# Antibody variants against a putative pterin-4-alpha-carbinolamine dehydratase

The target, a putative pterin-4-alpha-carbinolamine dehydratase: MKLSEENCRPIEKGERPLSGSEVQELSREVPGWAQRNAAIEREFSFKDFSEAMEFVNTVAGLAASEDHHPDISIMYNKVGLRLETHKIGGLSRNDFILAAKIDEMKAH

The starting antibody Fv, with heavy and light chains each numbered sequentially: VH: QVQLVQSGAEVKKPGASVKVSCKASGETSTSQFMHWVRQAPGQGLEWMGRILPATGFTKYAPRLQDRVTMTRDTSTSTVYMELSSLRSEDTAVYYCARLHNSDKTAYWGQGTTVTVSS VL: DVVMTQSPLSLPVTLGQPASISCKSSQSVLDDDGNDLLHWFQQRPGQSPRRLIYKASNRSSGVPDRFSGSGSGTDFTLKISRVEAEDVGVYYCMQTAWSYSTFGQGTRLEIK

Predicted starting complex, target first:
Amino acid sequence: MKLSEENCRPIEKGERPLSGSEVQELSREVPGWAQRNAAIEREFSFKDFSEAMEFVNTVAGLAASEDHHPDISIMYNKVGLRLETHKIGGLSRNDFILAAKIDEMKAH
Amino acid sequence: QVQLVQSGAEVKKPGASVKVSCKASGETSTSQFMHWVRQAPGQGLEWMGRILPATGFTKYAPRLQDRVTMTRDTSTSTVYMELSSLRSEDTAVYYCARLHNSDKTAYWGQGTTVTVSS
Amino acid sequence: DVVMTQSPLSLPVTLGQPASISCKSSQSVLDDDGNDLLHWFQQRPGQSPRRLIYKASNRSSGVPDRFSGSGSGTDFTLKISRVEAEDVGVYYCMQTAWSYSTFGQGTRLEIK
Repeated sequence: MKLSEENCRPIEKGERPLSGSEVQELSREVPGWAQRNAAIEREFSFKDFSEAMEFVNTVAGLAASEDHHPDISIMYNKVGLRLETHKIGGLSRNDFILAAKIDEMKAH
Repeated sequence: QVQLVQSGAEVKKPGASVKVSCKASGETSTSQFMHWVRQAPGQGLEWMGRILPATGFTKYAPRLQDRVTMTRDTSTSTVYMELSSLRSEDTAVYYCARLHNSDKTAYWGQGTTVTVSS
Repeated sequence: DVVMTQSPLSLPVTLGQPASISCKSSQSVLDDDGNDLLHWFQQRPGQSPRRLIYKASNRSSGVPDRFSGSGSGTDFTLKISRVEAEDVGVYYCMQTAWSYSTFGQGTRLEIK
């Protein structure tokens, strides 16, 4: 099953962040996302501001439906997304699931 | 594999509305858009819009924006396209399609003929 | 709107000969990942369309290798290396790079 077909789940108390090898493996499924410390990030570029905002609003709806939310930065026609799981101080499978769904949605 | 099955043919009078369903079965991502495309007799394909099943987000072709509504029912894996204020030029075959760029396989419904006649 | 212009609109071909269809977009369909979001579809008489090529040059599953796509940016080509009888139908290009997707007007391929 593709990551994009999975759903985010509530994170359990005491759950540990993904290991470096687990992150490396999952990152292959989302090659446009770069690891930055305890997060994965990606910048998206659009033809104009209107298309950037359409993307942001679609991401917001998806995040709400999965109950897992990125940090969103908007710079004119560019959108930066940052995913991490604050409860565990690191990356969870949820971060990669949401990243995969965002990539799939962006591709139309 | 994914299969898209559409509702049956419709005959409508001008001014009425039509609602066409498209049920997806098999493995399918709710983060992939479902597209609606129509084809008038002897004419080319016209993109009508898309809906994201996960969220209900829609984007409509500008020519149809005031008359088209797309919705979904996630419990039945079904999307709907409703076209109101029908005119004779809305006579067409209506298709749903899953056309995701990262998948090696695209899927089309069998088509739904809608005839608008007085 | 992004206009997709196909040529020729009518393409009579002798069986076994090559065929080539052009699609030009009024705006670039290149995305920020370097992918050209231009796709090719075939519609045989009386059937639903089927996708042949996605992202300019990738063959969809089950599509024979006599079909190939090429091009970048605004200029794209679908080629059939040796036309067979089952290739009769209408061919469409489609872009998905912009908020509103658009199709070309279609190219009717017939055996002469």

All structures and binding effects described here were computed, and none was measured in an experiment.

## Heavy CDR-H2 and the surrounding loops

Step 1 was heavy F57A, in CDR-H2, where the phenylalanine had rested against E54 and T58 on a target helix. For this binder, the swap was predicted to help binding greatly, and the variant became the parent. The alanine made no lasting contact, and heavy R50 lost its salt bridge to target E54, but backbone hydrogen bonds appeared from heavy N101 to target A107 and from light S28 to target K47. Removing the ring may have let the other loops settle more favorably.

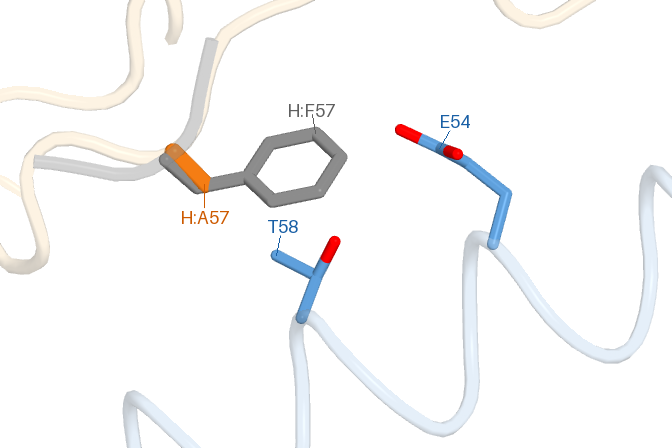
Heavy F57A beside target E54 and T58, with the old side chain gray, the new one orange and target residues blue. The close-ups each come from a single predicted structure, whose polar contacts are dashed; the text counts only contacts that most of the models share.

Step 2 was heavy T28A + light S99L. The CDR-H1 threonine had grazed target E5, while the CDR-L3 serine had hydrogen-bonded to target E51 through backbone and side chain. The variant's predicted affinity decreased sharply, and it could not be placed reliably on the target. Leucine's lack of a hydroxyl offered a possible reason, although the swaps were not separated.

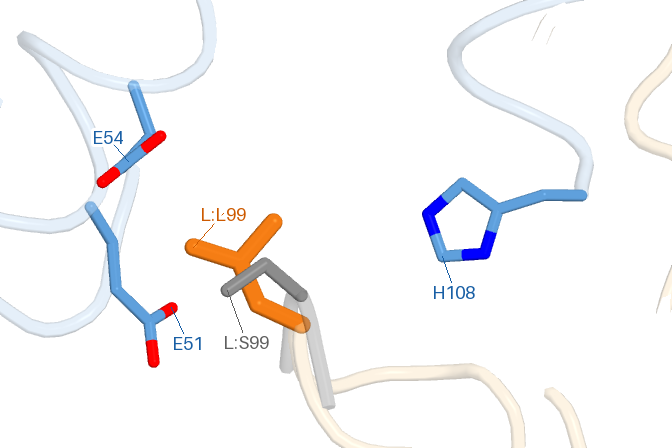
Light S99L near target E51, E54 and H108.

Step 3, heavy T55E, changed a CDR-H2 residue that had lain against target G61 and L62. In silico, the swap lowered affinity greatly. No dependable binding geometry emerged, but a carboxylate probably suited this nonpolar stretch of helix poorly.

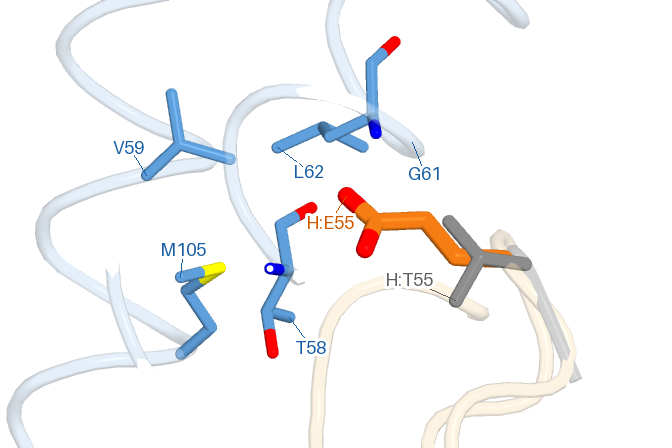
Heavy T55E, overlaid on the parent's pose, near target T58, G61 and L62.

Step 4 was heavy S31P, in CDR-H1. The serine had touched target K101 and hydrogen-bonded to target E104 and the M105 backbone. Versus the parent, the variant was predicted to be much the weaker binder, and its placement was uncertain. Proline lacks both a hydroxyl and a backbone NH, so it plausibly disrupted this bonding.

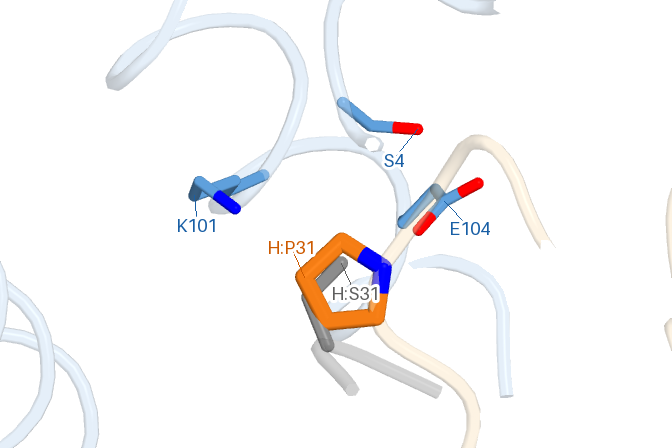
Heavy S31P, overlaid on the parent's pose, near target S4, K101 and E104.

Step 5 was light L30Q + S99K. The CDR-L1 leucine's backbone had bonded to target K47, and the serine to target E51. For this binder, the pair was expected to hinder binding severely, and no trustworthy complex resulted. Lysine may have been too long to replace serine despite the acidic surroundings, though either swap could have been responsible.

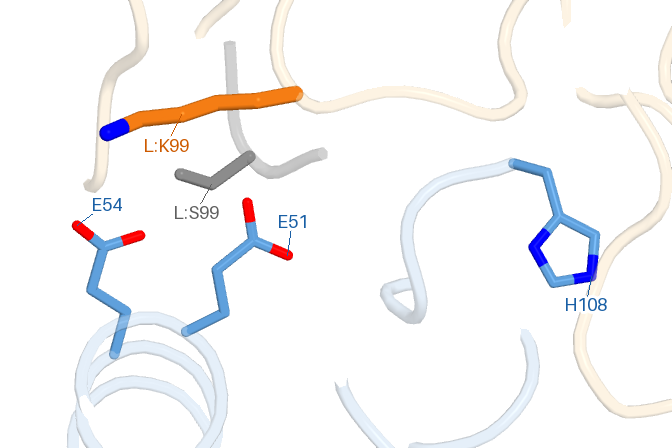
Light S99K near target E51, E54 and H108.

Step 6, heavy R50H, replaced a CDR-H2 arginine that had only brushed target H108. The variant's computed affinity fell steeply, and its position on the target was unresolved. So slight a contact did not explain so large a loss.

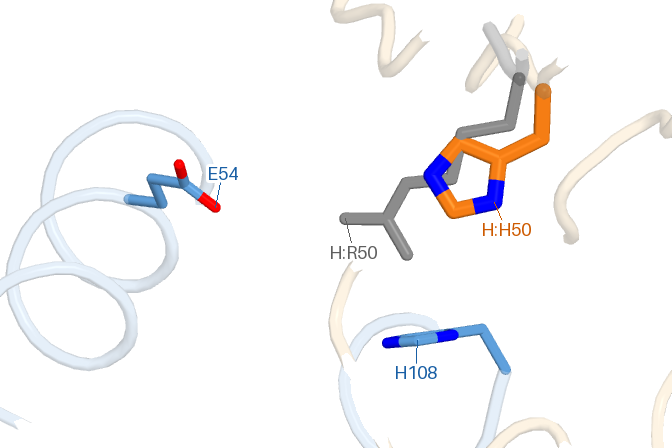
Heavy R50H beside target E54 and H108.

Step 7 was light S28Q, in CDR-L1, whose backbone had bonded to target K47 at this position. In silico, the swap reduced affinity greatly and left the binding geometry uncertain. Glutamine could in principle have made the same backbone bond, so the cause may have lain in loop shape.

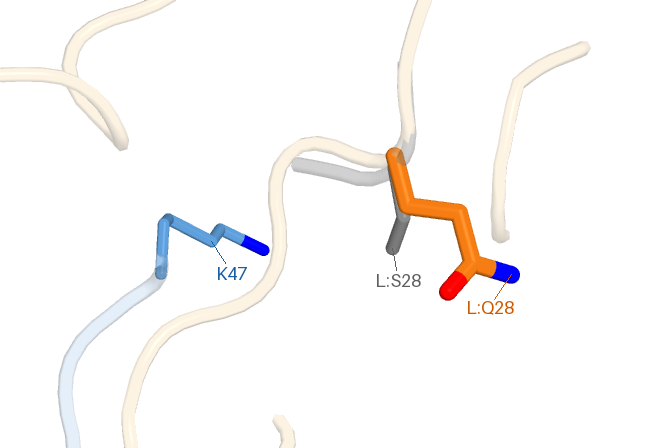
Light S28Q, overlaid on the parent's pose, beside target K47.

## Around the target's terminal histidine

Step 8 was heavy F33L, in CDR-H1, where the ring had packed against target M105 and the terminal H108. Versus the parent, the variant was modelled as a far weaker binder. It found no convincing fit, suggesting that a smaller, nonaromatic side chain could not supply the same packing.

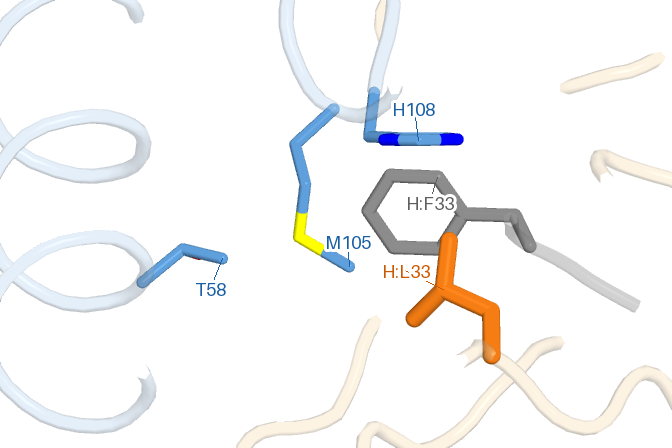
Heavy F33L near target T58, M105 and H108.

Step 9, light S101D, changed a CDR-L3 serine with no persistent target contact. For this binder, the swap was predicted to hinder binding. The aspartate hydrogen-bonded to target H108, but the backbone bonds gained in step 1 disappeared, as did light W98's packing on target E51. The new bond apparently did not repay the rearrangement.

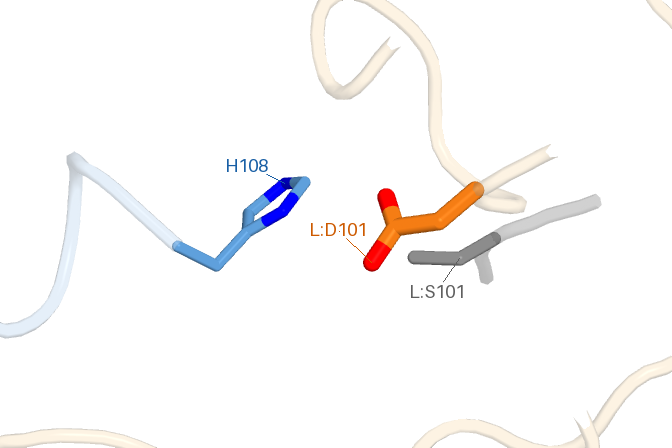
Light S101D beside target H108.

Step 10, heavy F33W, returned to the ring lying against target M105 and H108. The variant's predicted affinity increased, and it became the parent. Tryptophan kept that packing, reached target T58 and hydrogen-bonded to the M105 backbone. Heavy H35 and R50 also engaged target H108, although heavy N101 let go of target A107. The indole probably filled the site better while supplying an NH donor that phenylalanine and leucine lacked.

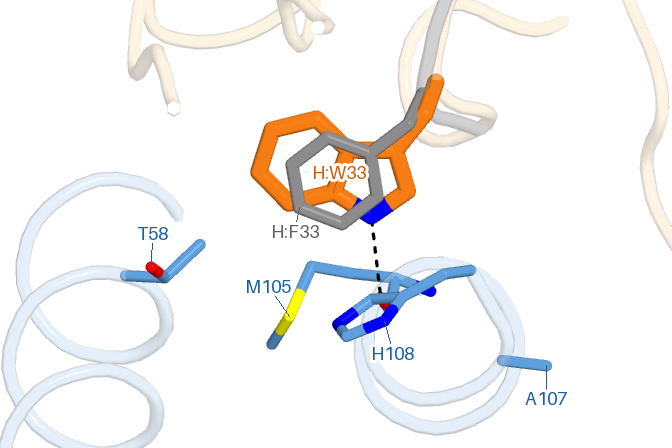
Heavy F33W among target T58, M105, A107 and H108.

## Heavy CDR-H1 and target E104

Step 11 was heavy S29Y + Q32E. Both original residues had hydrogen-bonded to target E104, and the glutamine had also packed against it. In silico, the pair lowered affinity greatly. The tyrosine found no steady partner, the glutamate pressed its negative charge against E104, and heavy S31 and H100 lost bonds to the target backbone. Repulsion and lost hydrogen bonds probably both contributed.

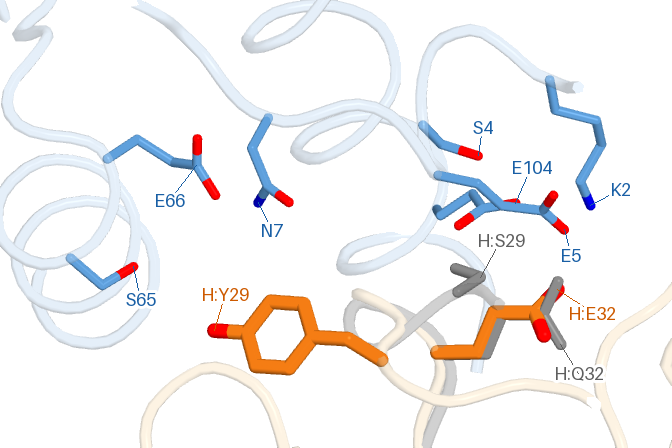
Heavy S29Y + Q32E near target residues including K2, E5 and E104.

Step 12 was heavy S31Y + W33Y. The serine had contacted target K101, E104 and M105, and the tryptophan target T58, M105 and H108. Versus the parent, the variant was expected to bind far more weakly. Heavy Y31 touched target L62 and bonded to K101 but gave up E104 and M105, while heavy Y33 kept only target H108. Together, the swaps seemed to loosen the hold on the target's last helix.

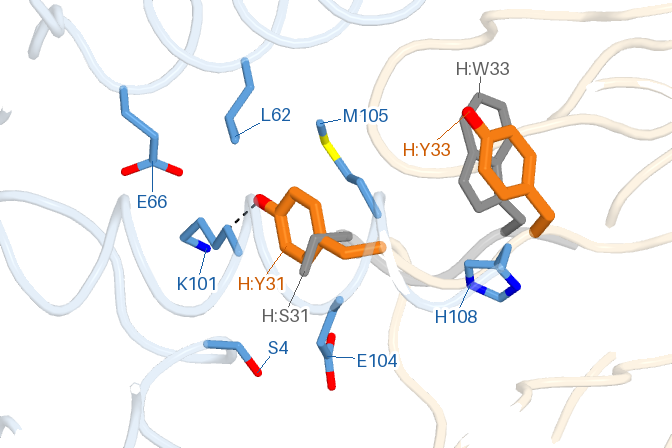
Heavy S31Y + W33Y near target L62, K101, E104, M105 and H108.

Step 13 was heavy S31Y + light D32S. It replaced the same serine and a CDR-L1 aspartate that had packed on target S45, bonded to its backbone and formed a salt bridge with target K106. For this binder, the pair was computed to hinder binding severely. Heavy Y31 bonded to target E66 in place of E104 and M105, and light S32 kept only the packing on S45. Polar losses on either chain could have accounted for the result.

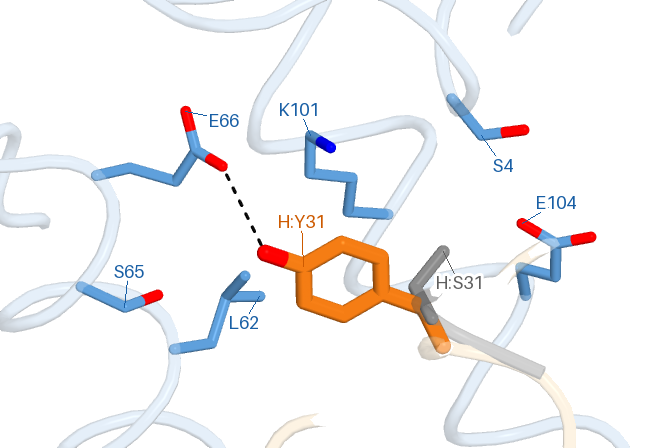
Heavy S31Y near target L62, E66, K101 and E104.

## The loops along the target's last helix

Step 14 was light T96Q + S101N, in CDR-L3. The threonine's backbone had bonded to target H108, while the serine had no regular partner. The variant's modelled affinity increased, and it became the parent. Light Q96 kept that bond, packed on H108 and bonded to its backbone, whereas light N101 made no steady contact. Heavy N101 regained target A107, though some contacts were lost, including light W98's with target K47. Glutamine's longer reach was a plausible benefit, but neither swap was tried alone.

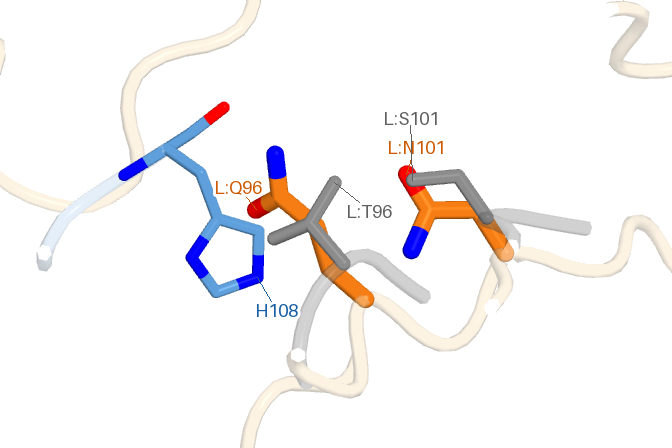
Light T96Q + S101N beside target H108.

Step 15, heavy S31A, revisited the serine that had contacted target K101, E104 and M105. In silico, the swap lowered affinity. Alanine preserved the K101 packing and the M105 backbone bond, losing only the bond to E104. This suggested that the hydroxyl itself mattered, consistent with the proline and tyrosine variants.

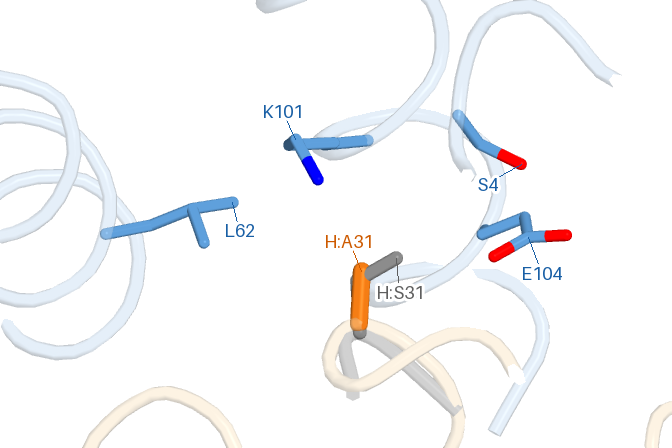
Heavy S31A near target S4, L62, K101 and E104.

Step 16 was heavy N101S, in CDR-H3, where the asparagine had packed on target A107 and bonded to its backbone through both main chain and side chain. Versus the parent, the variant was predicted to be the weaker binder. Serine kept only the side-chain bond, and light Q96 lost target H108, although light L30 and W98 regained target K47. The asparagine may have steadied the target's terminus for both chains.

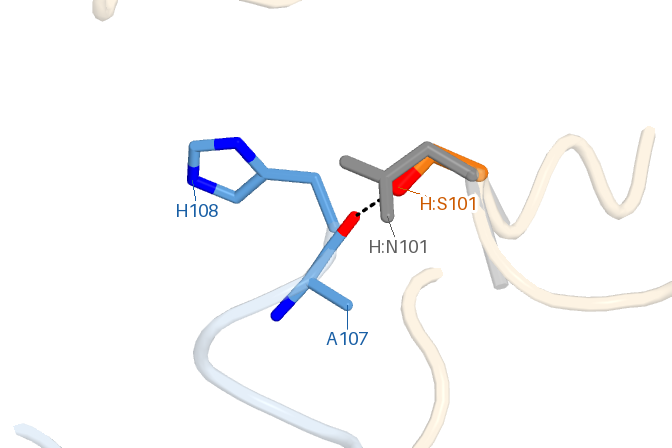
Heavy N101S beside target A107 and H108.

## The whole interface

The best design carried heavy F57A + F33W and light T96Q + S101N. It had a confidently modelled interface and was predicted to bind far better than the start.

Its sequence: VH: QVQLVQSGAEVKKPGASVKVSCKASGETSTSQWMHWVRQAPGQGLEWMGRILPATGATKYAPRLQDRVTMTRDTSTSTVYMELSSLRSEDTAVYYCARLHNSDKTAYWGQGTTVTVSS VL: DVVMTQSPLSLPVTLGQPASISCKSSQSVLDDDGNDLLHWFQQRPGQSPRRLIYKASNRSSGVPDRFSGSGSGTDFTLKISRVEAEDVGVYYCMQQAWSYNTFGQGTRLEIK

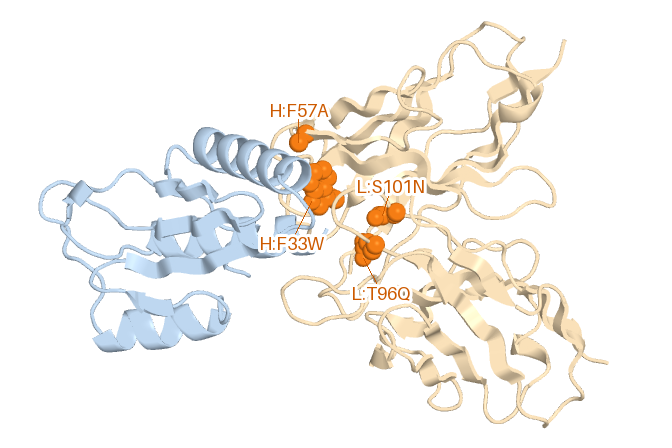
The final complex, with the target pale blue, the binder pale orange and side chains that differ from the start as orange spheres.

The predictions favored a binder that enclosed the target's C-terminal stretch, E104 to H108. Target E104 was best met by neutral hydrogen-bond donors at heavy S29, S31 and Q32, and target M105 and H108 by a large aromatic donor at heavy W33. Amides at heavy N101 and light Q96 suited the backbone of target A107 and H108. Around this core, the favored design kept heavy R50, a small residue at heavy 57, uncharged heavy T55 against target G61 and L62, acidic light D32 by target K106, and small, polar light S99 by target E51.

The predictions disfavored negative charge at heavy 55 or light 101, leucine at heavy 33, glutamine at light 28 and every tested replacement of heavy S31. Paired swaps also cautioned against an acid at heavy 32 and long side chains at light 99. Added contacts alone were a poor guide, because a swap often rearranged bonds elsewhere in the interface.